# Designing a minibinder for an N-acetyltransferase domain-containing protein

Target, from Alphaproteobacteria: MYRIREVDGHDDEIADTLTDLHRLTFFDGASIPEFDWGHWWLAFQETIPVAFAGVVPSKRAFNAGYFCRVGVLKKHCGNALQLRLMRALETRARDNGWTCIISDTTDNLASANNFIRAGYRLYRPQYPWAWPNTLYWRKSIRRKRIK

Starting binder: SEDVFDALNDLLERASPEMRARLLALLSKSLIMPDPEEARRLEAEAEKYPQPPYTPDEQAAVDELRANGFHVFVNIYGQIVVYA

In silico complex, binder last:
């Protein structure tokens, strides 16, 4: 049984936890993010943090979020944790008034498939920013329908 | 033009899990060209040189793309190129 919570990256213990999970899930030289801006989530098995995700305001698309990090400990993969984190992140994006979320995957087929399952679409940014083996993802954030 | 991504997304959404994985692996290392006239010109230039063979997993994805109306070639730099 897993629980997902948005967390405050200004809290030193939370930032340490996010740093530890980043270190355990990113092996490509990606820098440790600044957790005190944007929005961050932890997933827990009971009290143990096992996955994380983060979104920041995009510098590359108007009125958009950049889904910058997702990491799931290998032992906990296959439990739909990335998809659940992505749903929580989308809710925050809508609350922020963003019109879309953009992201990218580099040499990561499992994550790429999760973007498709979450309703993201493959696209080409005007100025691609990542490594050559990168797929770029975009999901439009629709305004709440009044019914 | 911009329709190449719409068509790729439609293919990815309807593909079996096994074929989707092969397509994603190929596309992640491919140059996807939205302008077919530019892509045809680059294809004609690349045809002047020997083409390295695709791996079996790459070939399966290439065959699927071609069956769905996409063109696939390897450019002069050794990159896989996809266009519609």
């Amino acid at each position: 049984m897993y629980r997902i919570r948005e967390v405050d990256g200004h809290d030193d213990e939370i930032a340490d936890t996010l740093t530890d999970l980043h270190r355990l899930t990113f092996f490509d030289g990606a820098s440790i993010p600044e957790f005190d801006w944007g929005h961050w989530w932890l997933a827990f098995q009971e009290t143990i943090p096992v996955a994380f995700a983060g979104v920041v305001p995009s510098k590359r698309a108007f009125n958009a979020g950049y889904f910058c990090r997702v990491g799931v400990l290998k032992k906990h993969c296959g439990n739909a944790l990335q998809l659940r984190l992505m749903r929580a992140l989308e809710t925050r994006a809508r609350d922020n008034g963003w019109t879309c979320i953009i992201s990218d995957t580099t040499d990561n087929l499992a994550s790429a498939n999760n973007f498709i399952r979450a309703g993201y679409r493959l696209y080409r940014p005007q100025y691609p920013w990542a490594w050559p083996n990168t797929l770029y993802w975009r999901k439009s954030i629709r305004r709440k329908r009044i019914k | 033009s911009e329709d190449v991504f719409d068509a790729l997304n439609d293919l990815l959404e309807r593909a079996s899990p096994e074929m989707r994985a092969r397509l994603l692996a190929l596309l992640s290392k491919s140059l996807i060209m939205p302008d077919p006239e530019e892509a045809r010109r680059l294809e004609a230039e690349a045809e002047k040189y020997p083409q390295p063979p695709y791996t079996p997993d790459e070939q399966a994805a290439v065959d699927e793309l071609r069956a769905n109306g996409f063109h696939v070639f390897v450019n002069i730099y050794g990159q896989i190129v996809v266009y519609a």

All structures and binding effects here are computed predictions, not measurements.

## Step 1: Asn9Asp/Pro34Asp

Problem. True or false: Asn9Asp/Pro34Asp makes the starting design a weaker predicted binder.

Solution. True, it is predicted to be much weaker. Originally, binder Asn9 in helix 1 rests against target Arg121 and Leu122 and hydrogen-bonds to the latter's backbone, while loop residue Pro34 meets target Arg124. The variant cannot be placed reliably, so its contacts offer no explanation. The starting design remains the template, the best design so far, on which each step builds.

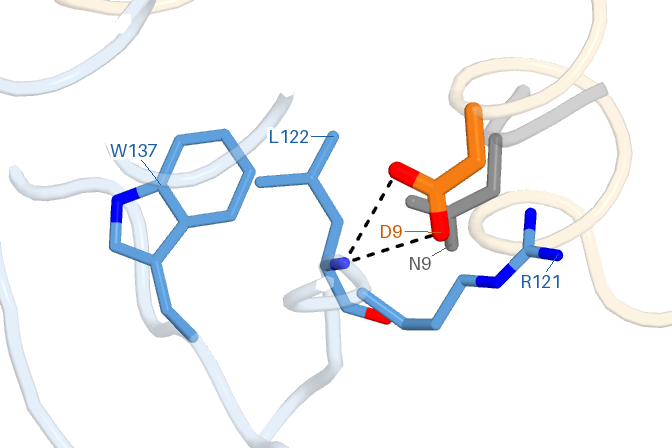
Asn9Asp, with the old side chain gray, the new one orange, and target Arg121, Leu122 and Trp137 blue. Throughout, dashed lines are the polar contacts of just the one model drawn; only those that persist from model to model count as bonds in the text.

## Step 2: Phe5Glu/Lys29Ser

Problem. Does the Phe5Glu/Lys29Ser variant lose predicted affinity?

Solution. Yes, modelled affinity is lost. Binder Phe5 in helix 1 lies across target Leu122, Tyr123 and Arg124. Glutamate gives up Leu122, although it hydrogen-bonds to the Arg124 backbone and forms a salt bridge with target Arg138. Binder position 29 only grazes the target either way. Polar bonds may be poor compensation for the ring, but neither replacement is tested alone.

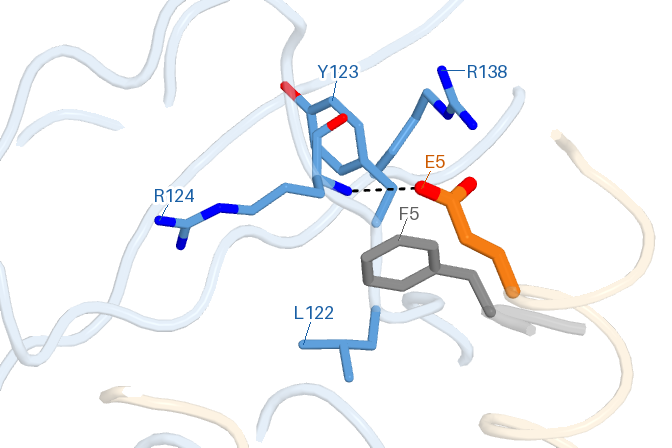
Phe5Glu beside target Leu122, Tyr123, Arg124 and Arg138.

## Step 3: Asn9Leu

Problem. Say whether Asn9Leu raises predicted binding.

Solution. It doesn't; predicted binding falls sharply. Leucine touches target Ile116 and Arg121, but its side chain cannot hydrogen-bond to the target's Leu122 backbone. Binder Asp10 and Glu13 also lose their salt bridges to target Arg121, and binder Arg20 its hydrogen bond to target Asn113. The asparagine probably holds this polar network in register.

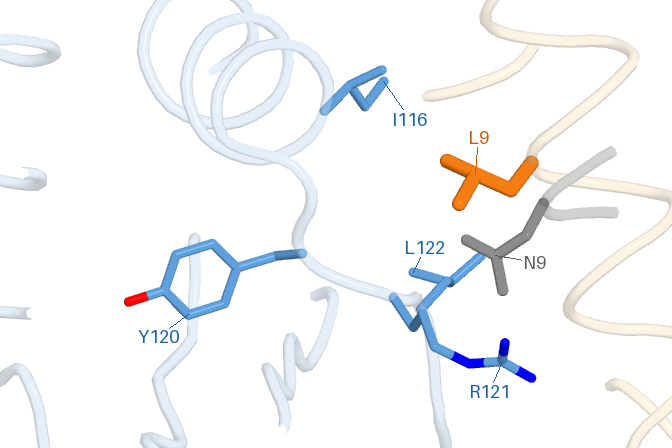
Asn9Leu with target Ile116, Tyr120, Arg121 and Leu122.

## Step 4: Phe5Arg/Ile32Ala

Problem. Is Phe5Arg/Ile32Ala an upgrade?

Solution. No, it is a large predicted downgrade. Binder Phe5 and, marginally, Ile32 in strand 1 originally meet target Leu122 and Arg124. A positive charge near Arg124 could be unfavorable, but the variant has no trustworthy modelled arrangement, so the cause stays open.

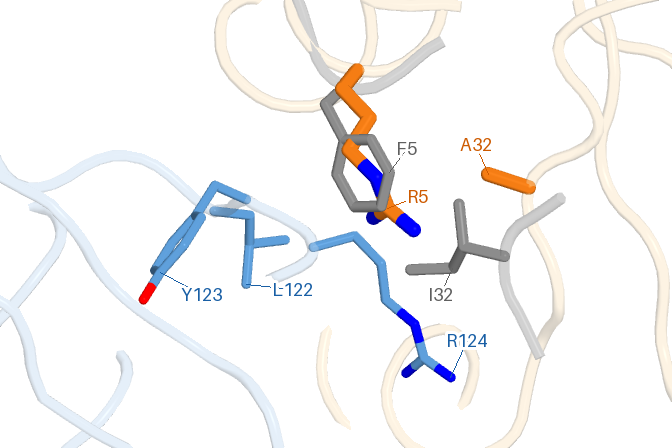
Phe5Arg/Ile32Ala with target Leu122, Tyr123 and Arg124.

## Step 5: Ser28Leu

Problem. Is predicted binding gained or reduced with Ser28Leu?

Solution. Gained, according to the prediction. Binder Ser28 in helix 2 contacts target Leu135, whereas leucine reaches target Leu109 as well. Binder Leu27 also settles against Leu135. A larger nonpolar side chain apparently suits this hydrophobic patch enough to outweigh a lost salt bridge between binder Asp6 and target Arg121. This variant becomes the template.

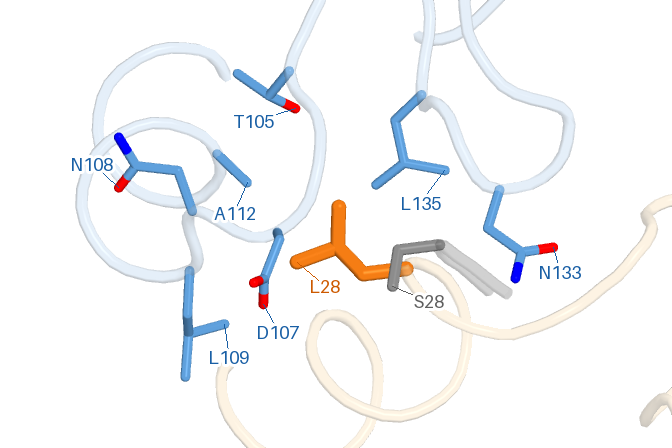
Ser28Leu among target residues including Leu109, Ala112 and Leu135.

## Step 6: Asp10Pro/Leu24Ser

Problem. True or false: Asp10Pro/Leu24Ser weakens predicted binding.

Solution. True, modelled binding becomes far weaker. Proline removes binder Asp10's salt bridge to target Arg121 and may distort helix 1. In helix 2, Leu24 sits against target Ala112, Asn113 and Trp137, while serine only skims the surface. Either change could be responsible, and new contacts elsewhere do not rescue the pair.

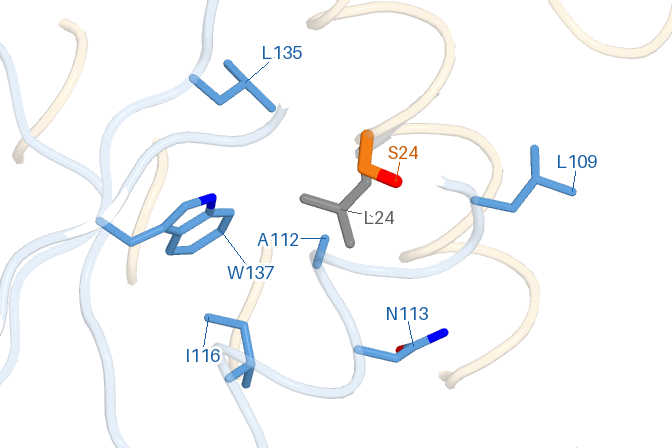
Leu24Ser with target residues including Ala112, Asn113 and Trp137.

## Step 7: Phe5Leu/Lys29His

Problem. Does the Phe5Leu/Lys29His variant lose modelled affinity?

Solution. Yes, the predicted loss is large. Binder Leu5 keeps target Tyr123 and Arg124 but misses Leu122. Binder His29 in helix 2 engages more than lysine does, contacting target Asn133 and hydrogen-bonding to Asp107, yet binder Leu27 leaves target Leu135. Hydrophobicity alone may be insufficient at position 5, though the pairing leaves this uncertain.

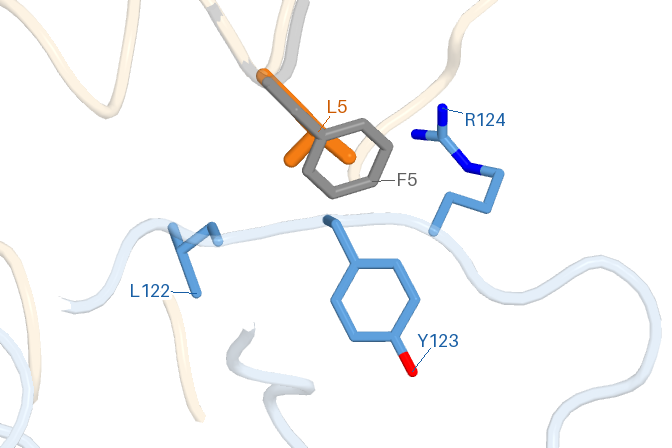
Phe5Leu beside target Leu122, Tyr123 and Arg124.

## Step 8: Phe5His/Leu24Met

Problem. Say whether Phe5His/Leu24Met raises computed binding.

Solution. It doesn't; computed binding drops. Binder His5 retains phenylalanine's partners. Binder Met24 keeps target Ala112 and Trp137 and exchanges Asn113 for Leu109 and Ile116. These contacts do not explain the decline; histidine's polarity or methionine's flexibility might.

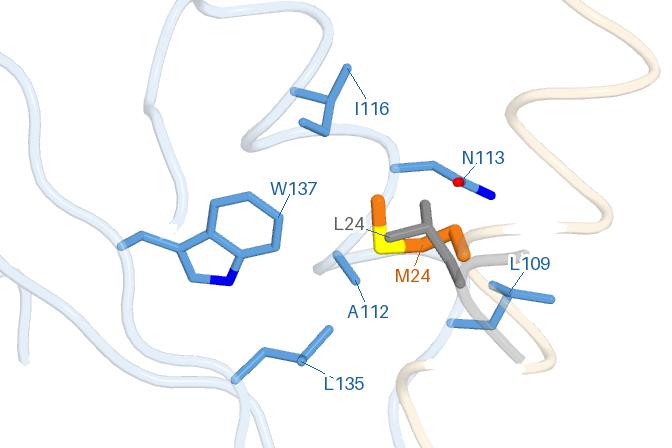
Leu24Met with target residues including Leu109, Ala112, Ile116 and Trp137.

## Step 9: Asp10Glu/Leu28Ser

Problem. Is Asp10Glu/Leu28Ser an upgrade?

Solution. No, it is a predicted downgrade. Binder Glu10 keeps the charge but loses the salt bridge to target Arg121, which binder Asp6 regains. Restoring Ser28 breaks that position's contact with target Leu109, and binder Leu27's with target Leu135. Given step 5, the reversal probably contributes.

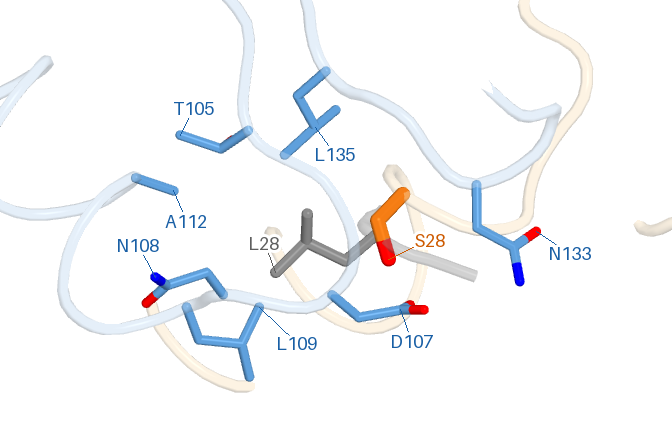
Leu28Ser among target residues including Leu109 and Leu135.

## Step 10: Tyr54Arg

Problem. Is modelled binding gained or reduced with Tyr54Arg?

Solution. Neither; the prediction is essentially unchanged. Binder position 54 lies in a loop where neither side chain makes lasting contact with the target, which likely explains the tolerance. The template keeps tyrosine.

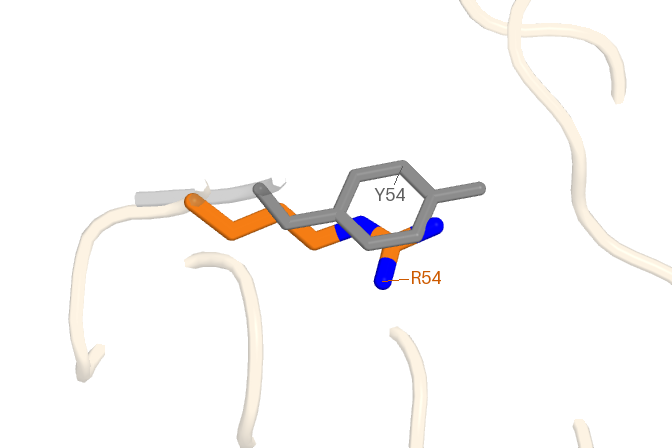
Tyr54Arg, with no target residue near enough to draw.

## Step 11: Leu27Lys

Problem. True or false: Leu27Lys makes the template a weaker predicted binder.

Solution. True, it is expected to be much weaker. Lysine in helix 2 still touches target Leu135, but its neighbors shift: binder Ala25 and Leu28 lose target Leu109, and binder Leu24 loses target Asn113. Leu28 instead meets target Asn133 and Thr134. A charge on this hydrophobic face plausibly unseats the helix.

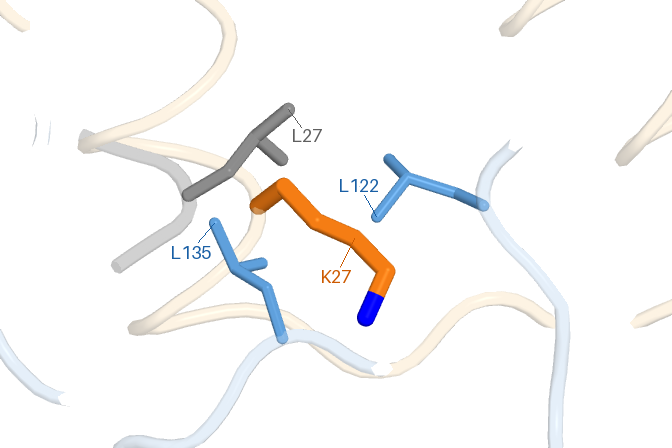
Leu27Lys beside target Leu122 and Leu135.

## Step 12: Phe5Ala/Glu13Trp

Problem. Does the Phe5Ala/Glu13Trp variant lose computed affinity?

Solution. Yes, computed affinity falls steeply. Without the ring, binder Ala5 scarcely reaches target Leu122 and Tyr123. Binder Trp13 trades the salt bridge to target Arg121 for contact with Ile116 and Gly119. Both losses could matter, and their shares cannot be separated.

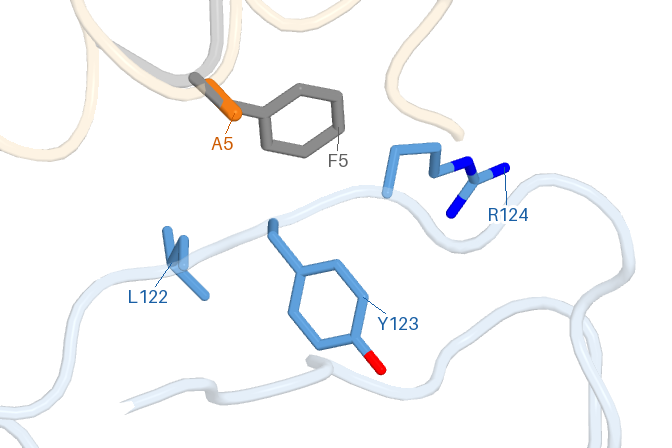
Phe5Ala with target Leu122, Tyr123 and Arg124.

## Step 13: Leu8Ser/Leu28Val

Problem. Say whether Leu8Ser/Leu28Val raises predicted binding.

Solution. It doesn't; predicted binding is about flat. Binder position 8 in helix 1 only brushes target Leu122 either way, and binder Val28 still spans target Leu109 and Leu135. A smaller hydrophobic residue seems adequate here, despite some shifted contacts elsewhere. The template stays.

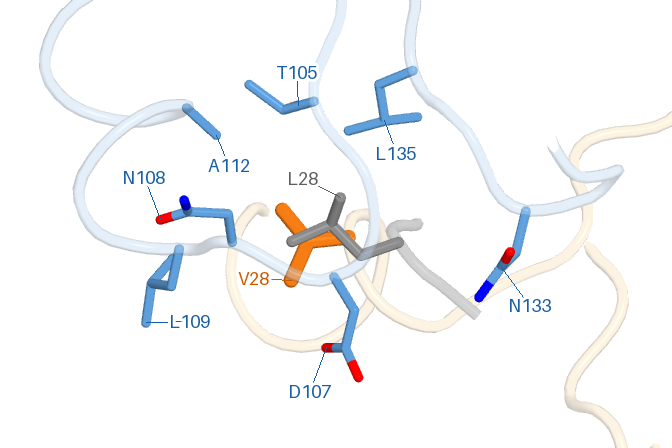
Leu28Val among target residues including Leu109 and Leu135.

## Step 14: Asp6Glu

Problem. Is Asp6Glu an upgrade?

Solution. No, it is more of a predicted sidegrade. The longer side chain turns a faint contact between helix 1 and target Arg121 into a salt bridge, while binder Leu24 loses target Trp137. Arg121 already has acidic partners, so another may add little. The template keeps aspartate.

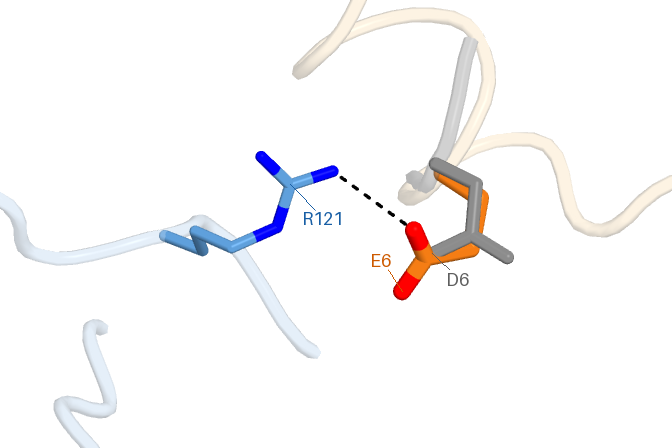
Asp6Glu beside target Arg121.

## Step 15: Glu13Asp/Ala21Leu

Problem. Is computed binding gained or reduced with Glu13Asp/Ala21Leu?

Solution. Gained, by the model's estimate. Binder Ala21 in helix 2 hardly reaches target Leu109, whereas leucine nestles against Leu109 and Asn113. Binder Asp13 preserves the salt bridge to target Arg121, although binder Asp10 loses its own, and binder Leu31 gains target Pro132. Added hydrophobic coverage is a plausible cause, but neither replacement is isolated. Both enter the template.

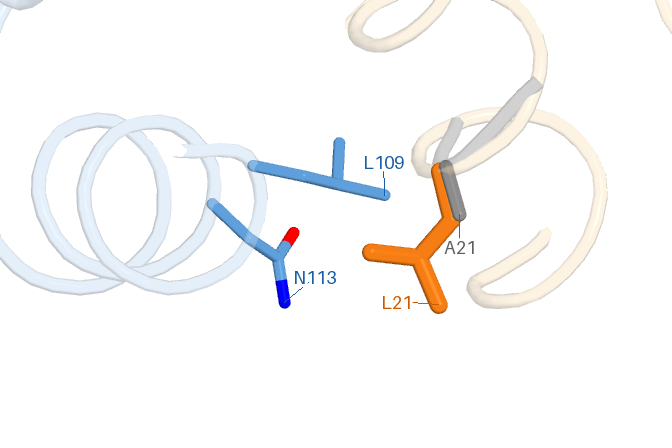
Ala21Leu beside target Leu109 and Asn113.

## Step 16: Phe5Tyr

Problem. True or false: Phe5Tyr weakens modelled binding.

Solution. False; predicted binding barely shifts. Tyrosine covers target Leu122, Tyr123 and Arg124 just as phenylalanine does, suggesting that the shared ring does the work and the hydroxyl adds little. The template keeps phenylalanine.

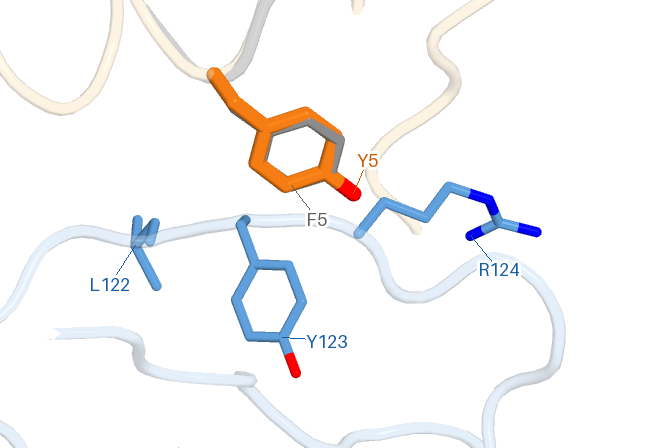
Phe5Tyr with target Leu122, Tyr123 and Arg124.

## The overall best: Glu13Asp/Ala21Leu/Ser28Leu

The best design carries the replacements from steps 5 and 15 and is predicted to bind far better than the start, through a confidently modelled interface.

Final binder: SEDVFDALNDLLDRASPEMRLRLLALLLKSLIMPDPEEARRLEAEAEKYPQPPYTPDEQAAVDELRANGFHVFVNIYGQIVVYA

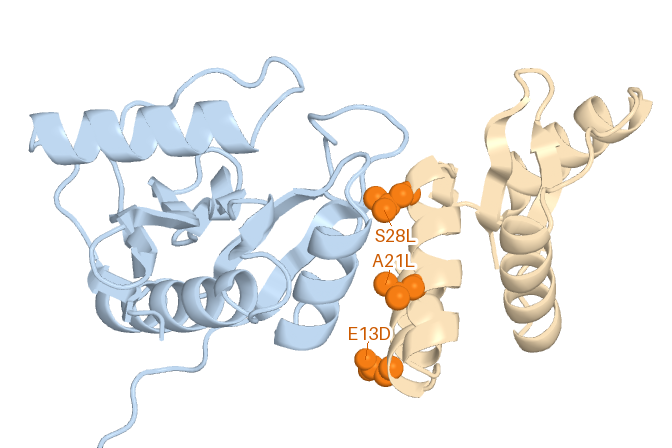
The final complex, with the target pale blue, the binder pale orange, and side chains that differ from the start as orange spheres.

## What this target wants

In binder helix 1, the predictions favor phenylalanine or tyrosine at position 5, lying across target Leu122, Tyr123 and Arg124. They also favor Asn9 for its hydrogen bond to the target backbone, and are consistent with either acidic residue at position 13, facing target Arg121.

In helix 2, they favor a hydrophobic face: leucines at binder positions 21, 24, 27 and 28 cover target Leu109, Ala112, Asn113 and Leu135, with valine apparently acceptable at 28. Binder Leu12 and Arg20 add contact with target Ile116, though neither is varied.

The clearest things to avoid in the binder are leucine at 9, lysine at 27 and serine at 28. Paired replacements also caution, less firmly, against losing the six-membered ring at 5, proline at 10 and serine at 24. An extra salt bridge to target Arg121 brings no evident predicted benefit.